# Fitting a nanobody to a LytTR domain

How do you hold on to a surface that is part grease and part bare backbone? The target here is a LytTR family transcriptional regulator DNA-binding domain-containing protein from Prevotellaceae. Its site puts phenylalanines, which call for nonpolar cover, beside strands and loops whose polar groups need hydrogen-bond partners.

Target sequence: MYRTCQCTTDDIVFVQADGNYSDVYLFNGKPHKMTFKLKFFEDAFLQLQYNFFIRVGKSLIVNKKYIYVINISTQELLLSGSRLSVEFKLRASKDALKELKDQI

Starting nanobody: QVQLVESGGGLVQAGGSLRLSCAASGYTSSINEMGWYRQAPGKERELVAGIIVVVNLPYYADSVKGRFTISRDNAKNTVYLQMNSLKPEDTAVYYCAAILRENLDTPYWGQGTQVTVSS

Predicted complex (target, then binder):
């Protein structure tokens, strides 16, 4: 028998836009599709006591605790960490990654 | 097949408080979001507050932020809306809503509970 735990916003790795929906990706690699667009999540995260979430371009919000590599020349954003079951390789524009790098 | 039962509505003077409850039963394991909407006479139903269940993330309409607090009891599949500093403008029928992950476009609704805030 395994222990169950309740997830919190600290367990969110990133949120990705999907048309009128958003996919919330957790530390275990499992996405959860939500009925809100990305702007809604951006506003909700601003109300947290400690906001670790940064908008990256039009399609991503990323938890900065998991940023491992920002490669502007290849347009790659690698998210990783000891808590994650998988690494995430995301794509974003060079301008978006430059802005991200300036914010961390 | 989810049933939602609201309680806690009533009549209160401006500046007062009420606490609404919404208990979910049936196929509750698929509930993605739970929350509260309200509808005043002659107006469209509007979001008040909700919770994204998997990460316990609350969210609020601008008109109630700082005055209303939503919370959830996971063991009972129940959400609560603590309404403080009530204004006459908060007068409405308050509806509990749940969205299941299998059908994101079609919320389940409760029957509603009347909240009336007098001057």
């Amino acid at each position: 028998m395994y222990r169950t735990c309740q997830c919190t916003t600290d367990d969110i790795v990133f949120v990705q836009a999907d048309g009128n929906y958003s996919d919330v990706y957790l530390f275990n690699g499992k996405p959860h599709k939500m009925t809100f667009k990305l702007k809604f999540f951006e506003d909700a995260f601003l109300q947290l006591q400690y906001n670790f979430f940064i908008r990256v371009g039009k399609s991503l919000i990323v938890n900065k605790k998991y940023i491992y590599v920002i490669n502007i020349s290849t347009q790659e954003l690698l998210l990783s960490g000891s808590r994650l079951s998988v690494e995430f390789k995301l794509r974003a524009s060079k301008d978006a990654l430059k802005e991200l790098k300036d914010q961390i | 097949q989810v049933q939602l039962v609201e309680s806690g509505g009533g009549l209160v003077q401006a500046g007062g408080s009420l606490r609404l409850s919404c208990a979910a039963s049936g196929y509750t394991s698929s509930i993605n979001e739970m929350g509260w909407y309200r509808q005043a006479p002659g107006k469209e139903r509007e979001l008040v507050a909700g919770i994204i269940v998997v990460v316990n993330l609350p969210y609020y309409a601008d008109s109630v932020k700082g005055r209303f607090t939503i919370s959830r009891d996971n063991a009972k599949n129940t959400v609560y809306l603590q309404m403080n500093s009530l204004k006459p403008e908060d007068t409405a029928v308050y509806y509990c809503a749940a969205i299941l992950r299998e059908n994101l476009d079609t919320p389940y609704w409760g029957q509603g509970t009347q909240v009336t805030v007098s001057s």

Numbering runs sequentially along each chain, without an antibody scheme. Every structure and binding outcome below comes from computation, and none from experiment.

At the start, the nanobody's CDR2 covers nonpolar patches that include target Ile12, Phe36, Phe40 and Phe41. CDR1 hydrogen-bonds to target Lys33 and Thr35, and CDR3 to target Tyr21. Each variant is compared with the parent sequence, the best design so far.

## 1. V54Y

V54Y ranks far worse. The parent's Val54, in CDR2, rests against target His32, but with tyrosine the model cannot place the binder reliably. The ring may be too bulky for this spot, and valine stays.

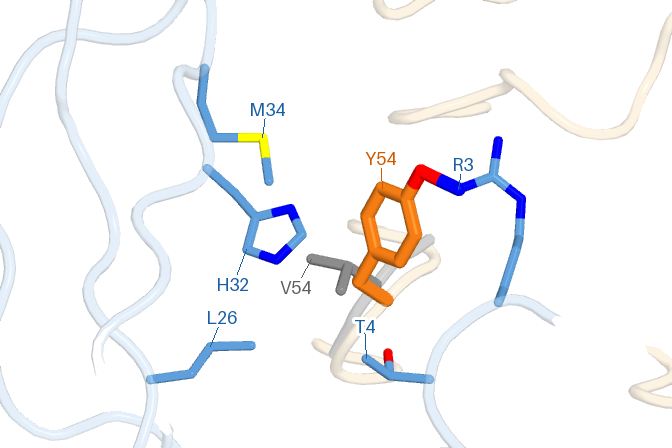
V54Y near target Leu26, His32 and Met34, with the old side chain gray, the new one orange and target residues blue. These views use one predicted model apiece and draw its polar contacts as dashes; a bond that most other predictions lack is treated as absent in the text.

## 2. Y59F

With Y59F, the modelled interaction gets stronger. This CDR2 residue lies against target Phe36 and Phe40 both before and after, while binder Asn32 gains contact with target Met34. The swap removes only a hydroxyl, which suggests that these rings prefer a wholly nonpolar neighbour. Phe59 joins the parent sequence.

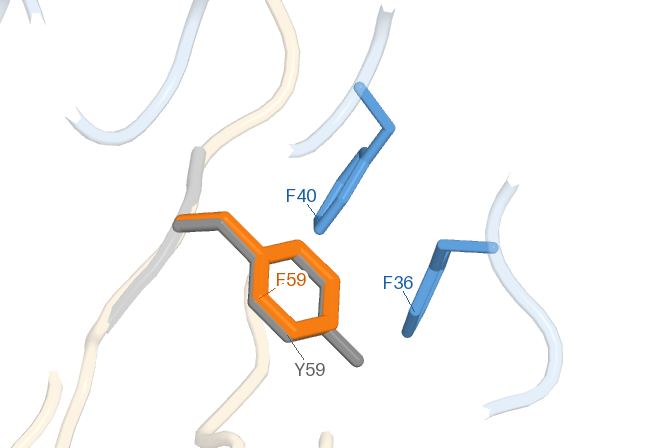
Y59F beside target Phe36 and Phe40.

## 3. I52V

I52V is predicted to improve binding and is carried forward. In CDR2, Val52 meets the same target residues as isoleucine: Met34, Phe36 and Phe41. The contacts alone don't explain the gain, though one carbon fewer may make for an easier fit.

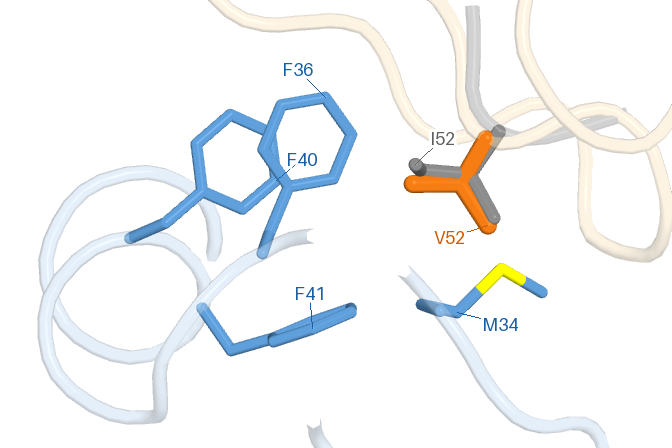
I52V among target Met34, Phe36, Phe40 and Phe41.

## 4. V55Q + I99L + D105F

This combination ranks far worse, with no dependable binding arrangement. In the parent, CDR2's Val55 sits against target Thr8 and Ile12. In CDR3, Ile99 touches target Thr35 and Asp105 hydrogen-bonds to target Tyr21. Glutamine brings an amide to a nonpolar contact and phenylalanine cannot make that hydrogen bond, but neither swap can be singled out.

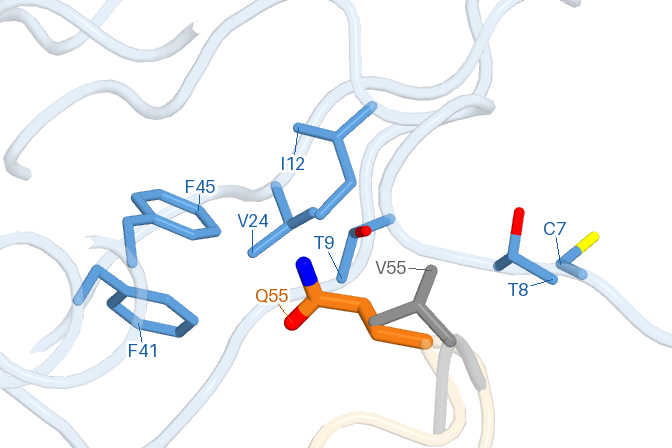
V55Q near target Thr8, Thr9 and Ile12, with the variant overlaid on the earlier design's pose.

## 5. V54I

V54I leaves the ranking about level. Like valine, Ile54 leans on target His32, and its backbone also hydrogen-bonds to that of target Cys7. There seems to be room for one more carbon, but without a clear gain the parent keeps valine.

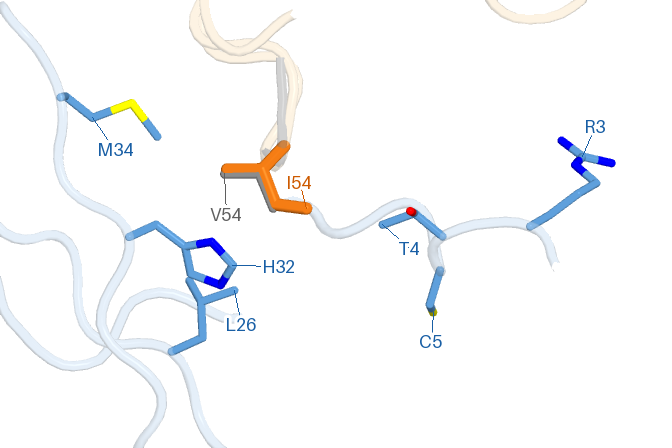
V54I near target Cys5, Leu26 and His32.

## 6. V55T

The modelled interaction gets weaker with V55T. Thr55 keeps valine's contact with target Ile12 but loses Thr8, and binder Leu57 loses target Thr9. New contacts from binder Val54 to target Leu26 and binder Phe59 to target Phe41 don't compensate. Threonine has nearly valine's shape, so the likely cost is a hydroxyl where a methyl fits better.

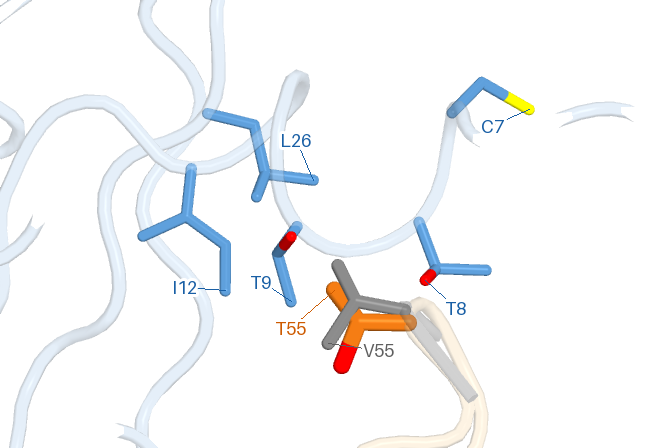
V55T beside target Thr8, Thr9 and Ile12.

## 7. F59R + I99V + L104A

Together, F59R, I99V and L104A are predicted to impair binding. Arg59 retains the contact with target Phe40, reaches Ala44 and forms a salt bridge with Asp43. Binder Leu47 also meets target Phe40.

CDR3 gives up ground, however. Val99 only grazes target Thr35, and where Leu104 lay across target Tyr21, Lys33 and Thr35, alanine just brushes Tyr21 and Thr35. That lost cover may outweigh the salt bridge, though the swaps aren't tested separately.

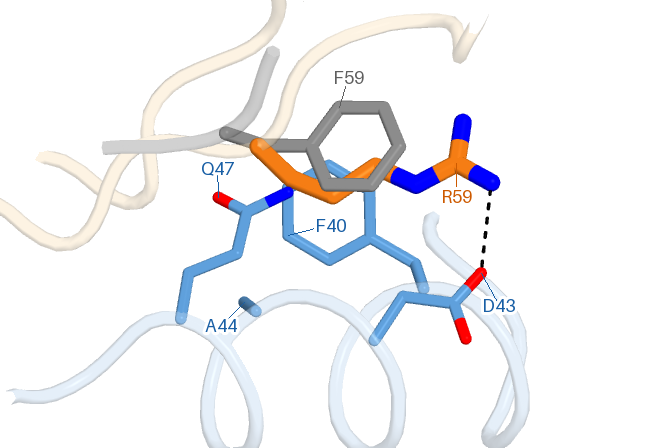
F59R near target Phe40, Asp43 and Ala44.

## 8. V55A

V55A ranks far below the parent. Ala55 still reaches target Ile12 but, like threonine, loses Thr8. Taken together, the two single swaps suggest that this position needs both valine's bulk and its nonpolar surface.

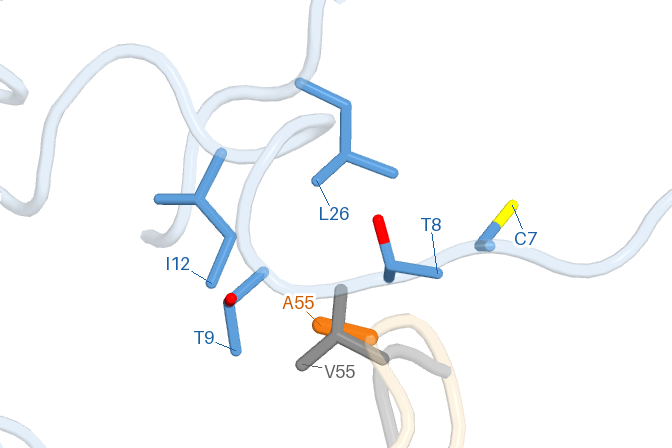
V55A beside target Thr8 and Ile12.

## 9. V55T + L57A + D105R

Here the modelled interaction gets much weaker, and the nanobody settles in a different pose. The parent's Leu57, in CDR2, covers target Thr9, Phe41, Ala44 and Phe45, while Ala57 ends up by target Phe52, Lys64 and Lys65. Thr55 leaves target Thr8 and Ile12 for Lys64, Ile67 and Ile104. Arg105 hydrogen-bonds to the backbone of target Leu84, and the Tyr21 bond is gone. The new contacts probably reflect displacement after several anchors are disturbed at once.

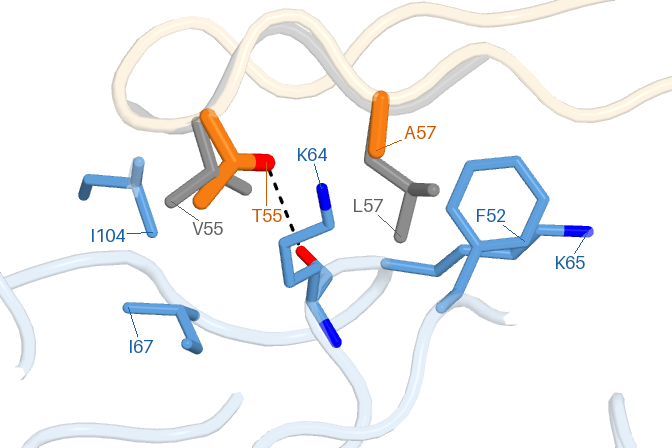
L57A and V55T near target Phe52, Lys64 and Ile67, with the old binder overlaid on the new pose.

## 10. E33N + V54L + N56F

These swaps rank far worse and leave the binder's position uncertain. In CDR1, the parent's Glu33 lies along target Met34, Thr35 and Phe36, hydrogen-bonding to Thr35, including its backbone. The shorter asparagine may not reach as far. Leucine also changes the branching next to target His32, and phenylalanine adds bulk where CDR2's Asn56 only skims target Cys7. Any of them could contribute.

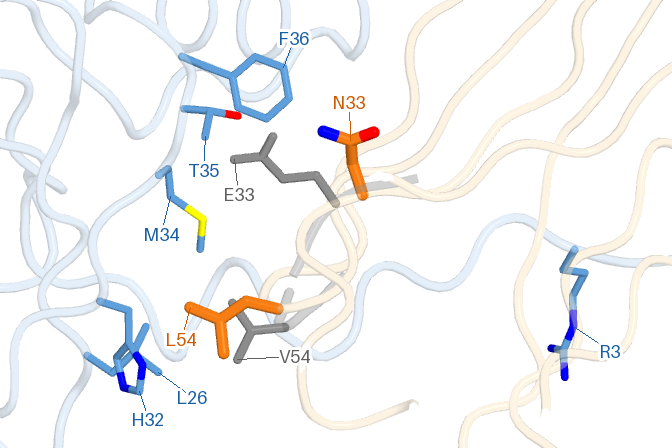
V54L and E33N near target His32, Met34, Thr35 and Phe36.

## 11. V55A + P58K + L104P

Predicted binding is badly impaired by this set, and no reliable complex emerges. V55A is already very costly alone, so the other swaps are hard to judge. P58K replaces a rigid CDR2 proline at the fringe of target Ala44, and L104P removes the leucine covering target Tyr21, Lys33 and Thr35.

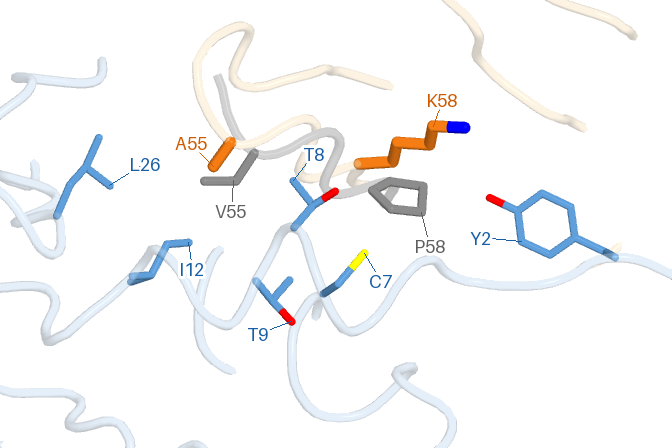
V55A and P58K, with target residues including Thr8, Thr9 and Ile12.

## 12. E33Q + V52S + L104R

This variant ranks far worse, without a trustworthy pose. Glutamine removes the charge from the binder's link to target Thr35. Serine offers a small polar group where Val52 meets target Met34, Phe36 and Phe41, and arginine replaces Leu104 next to the like-charged target Lys33. All are plausible liabilities, but their shares are unknown.

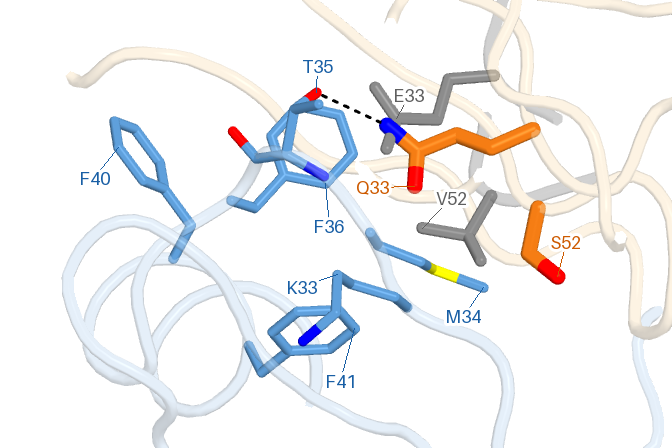
E33Q and V52S near target Met34, Thr35, Phe36 and Phe41.

## 13. S30G + M34Y + T106N

The modelled interaction gets stronger with these swaps, and all are carried forward. Binder positions 30 in CDR1 and 106 in CDR3 make no lasting target contact before or after. CDR1's Tyr34 lightly brushes target Phe36, a contact that methionine lacked, and binder Phe59 picks up target Asp43. Such small differences explain little, so the benefit may be indirect, through loop shape.

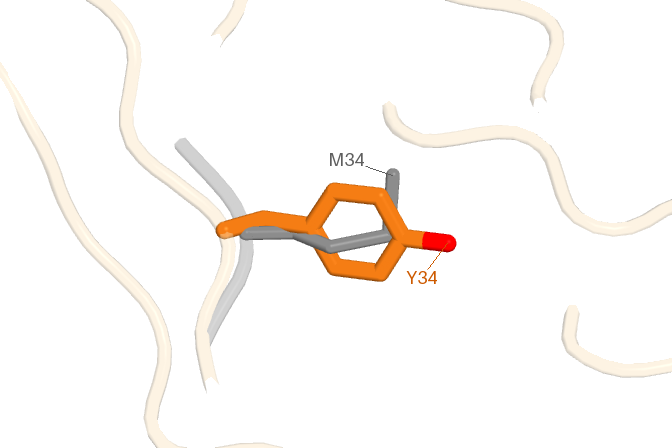
M34Y, with no target residue near enough to be drawn.

## 14. E33W + V55L + I99Y

With these larger side chains the design ranks far worse, and the model finds no convincing placement. Tryptophan replaces the glutamate that hydrogen-bonds to target Thr35, and tyrosine replaces Ile99 beside that same residue. Leucine lengthens the side chain that meets target Cys7, Thr8 and Ile12. Crowding and lost hydrogen bonds are both reasonable guesses.

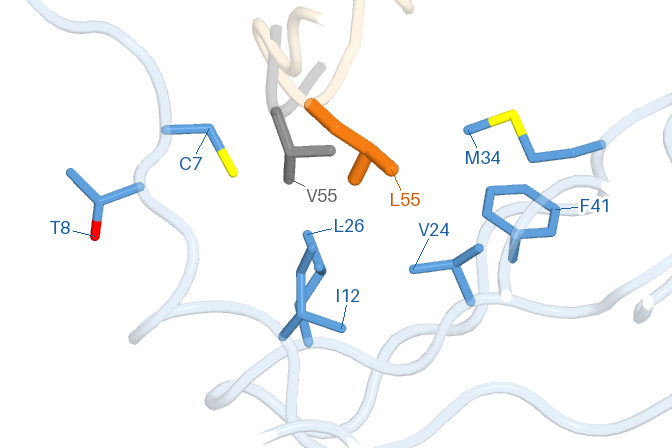
V55L near target Cys7, Thr8 and Ile12.

## 15. V54I + F59V + I99V

This trio is predicted to improve binding and becomes the parent sequence. Ile54 keeps valine's contact with target His32 and its backbone bond to Cys7, and adds a backbone hydrogen bond to Gln6. Val59 touches target Phe36 and Phe40, where phenylalanine touched Phe40, Asp43 and Ala44. Val99 is left with only a faint contact to target Thr35.

In the framework, Leu47 gains target Phe36, Lys65 moves from target Gln47 to Asp43, and Asp62 comes close to that same acidic residue, a possible repulsion. Binder Val52 loses target Phe40. V54I alone made little difference in an earlier parent, and I99V also appears in variant 7, so the credit belongs to the combination.

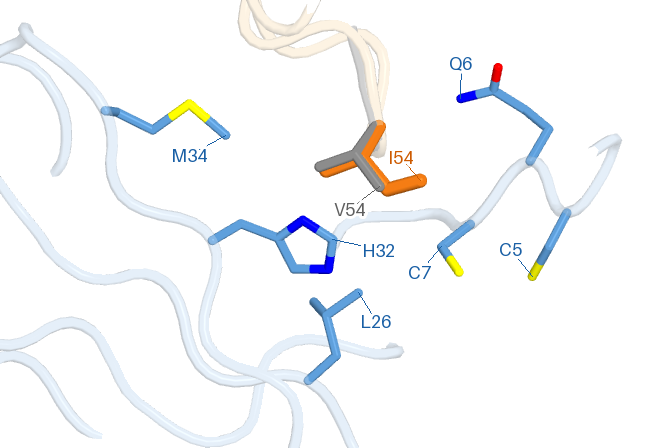
V54I beside target Gln6, Cys7 and His32.

## 16. S29P + G50P + D105S

The modelled interaction gets far weaker with these swaps. CDR1's position 29 stays clear of the target either way. In CDR2, Gly50 only grazes target Phe36, whereas proline presses against Phe36 and Phe40. Binder Leu47 loses both rings, and binder Val59 trades target Phe36 for Ala44. Ser105 also gives up the hydrogen bond to target Tyr21. Displaced neighbours, a constrained backbone or the missing bond could each matter.

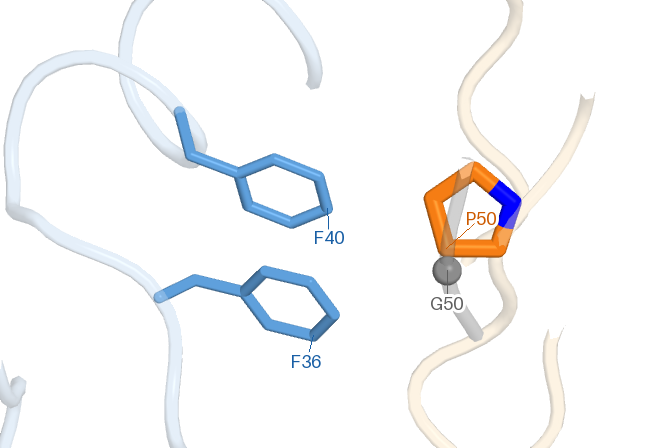
G50P against target Phe36 and Phe40.

## What this target wants

The best design is variant 15, which ranks far better than the start and has a confidently predicted interface. It carries S30G + M34Y + I52V + V54I + Y59V + I99V + T106N.

Final nanobody: QVQLVESGGGLVQAGGSLRLSCAASGYTSGINEYGWYRQAPGKERELVAGIVVIVNLPVYADSVKGRFTISRDNAKNTVYLQMNSLKPEDTAVYYCAAVLRENLDNPYWGQGTQVTVSS

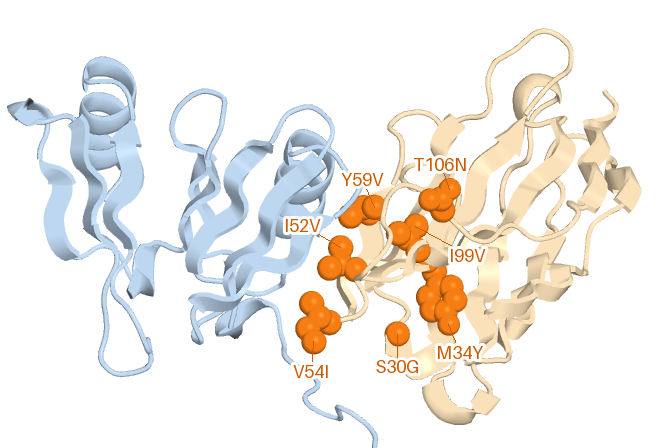
The whole final complex, with the target pale blue, the binder pale orange and side chains that differ from the start as orange spheres.

The predictions favor a closely fitted, nonpolar CDR2. The best-supported choices are valine at binder position 55, against target Cys7, Thr8 and Ile12, and valine at 52, against target Met34, Phe36 and Phe41. Position 54 takes valine or isoleucine beside target His32, with its backbone bonded to the target's Gln6–Cys7 loop. Position 59 does well with phenylalanine or, in combination, valine, joining binder Leu47 over target Phe36 and Phe40. Binder Leu57 covers target Phe41 and Phe45.

Around this core, binder Asn32, Glu33 and Asp105 hydrogen-bond to target Lys33, Thr35 and Tyr21, respectively. Binder Leu104 covers target Tyr21 and Lys33, and binder Lys65 forms a salt bridge with target Asp43. Every variant that changes binder position 33, 57, 104 or 105 ranks worse, though always with other swaps present, so keeping those residues is a precaution.

The predictions argue most directly against tyrosine at binder position 54 and a smaller or more polar residue at 55. They also caution against accepting a new salt bridge or ring contact when existing packing and hydrogen bonds are lost along the way.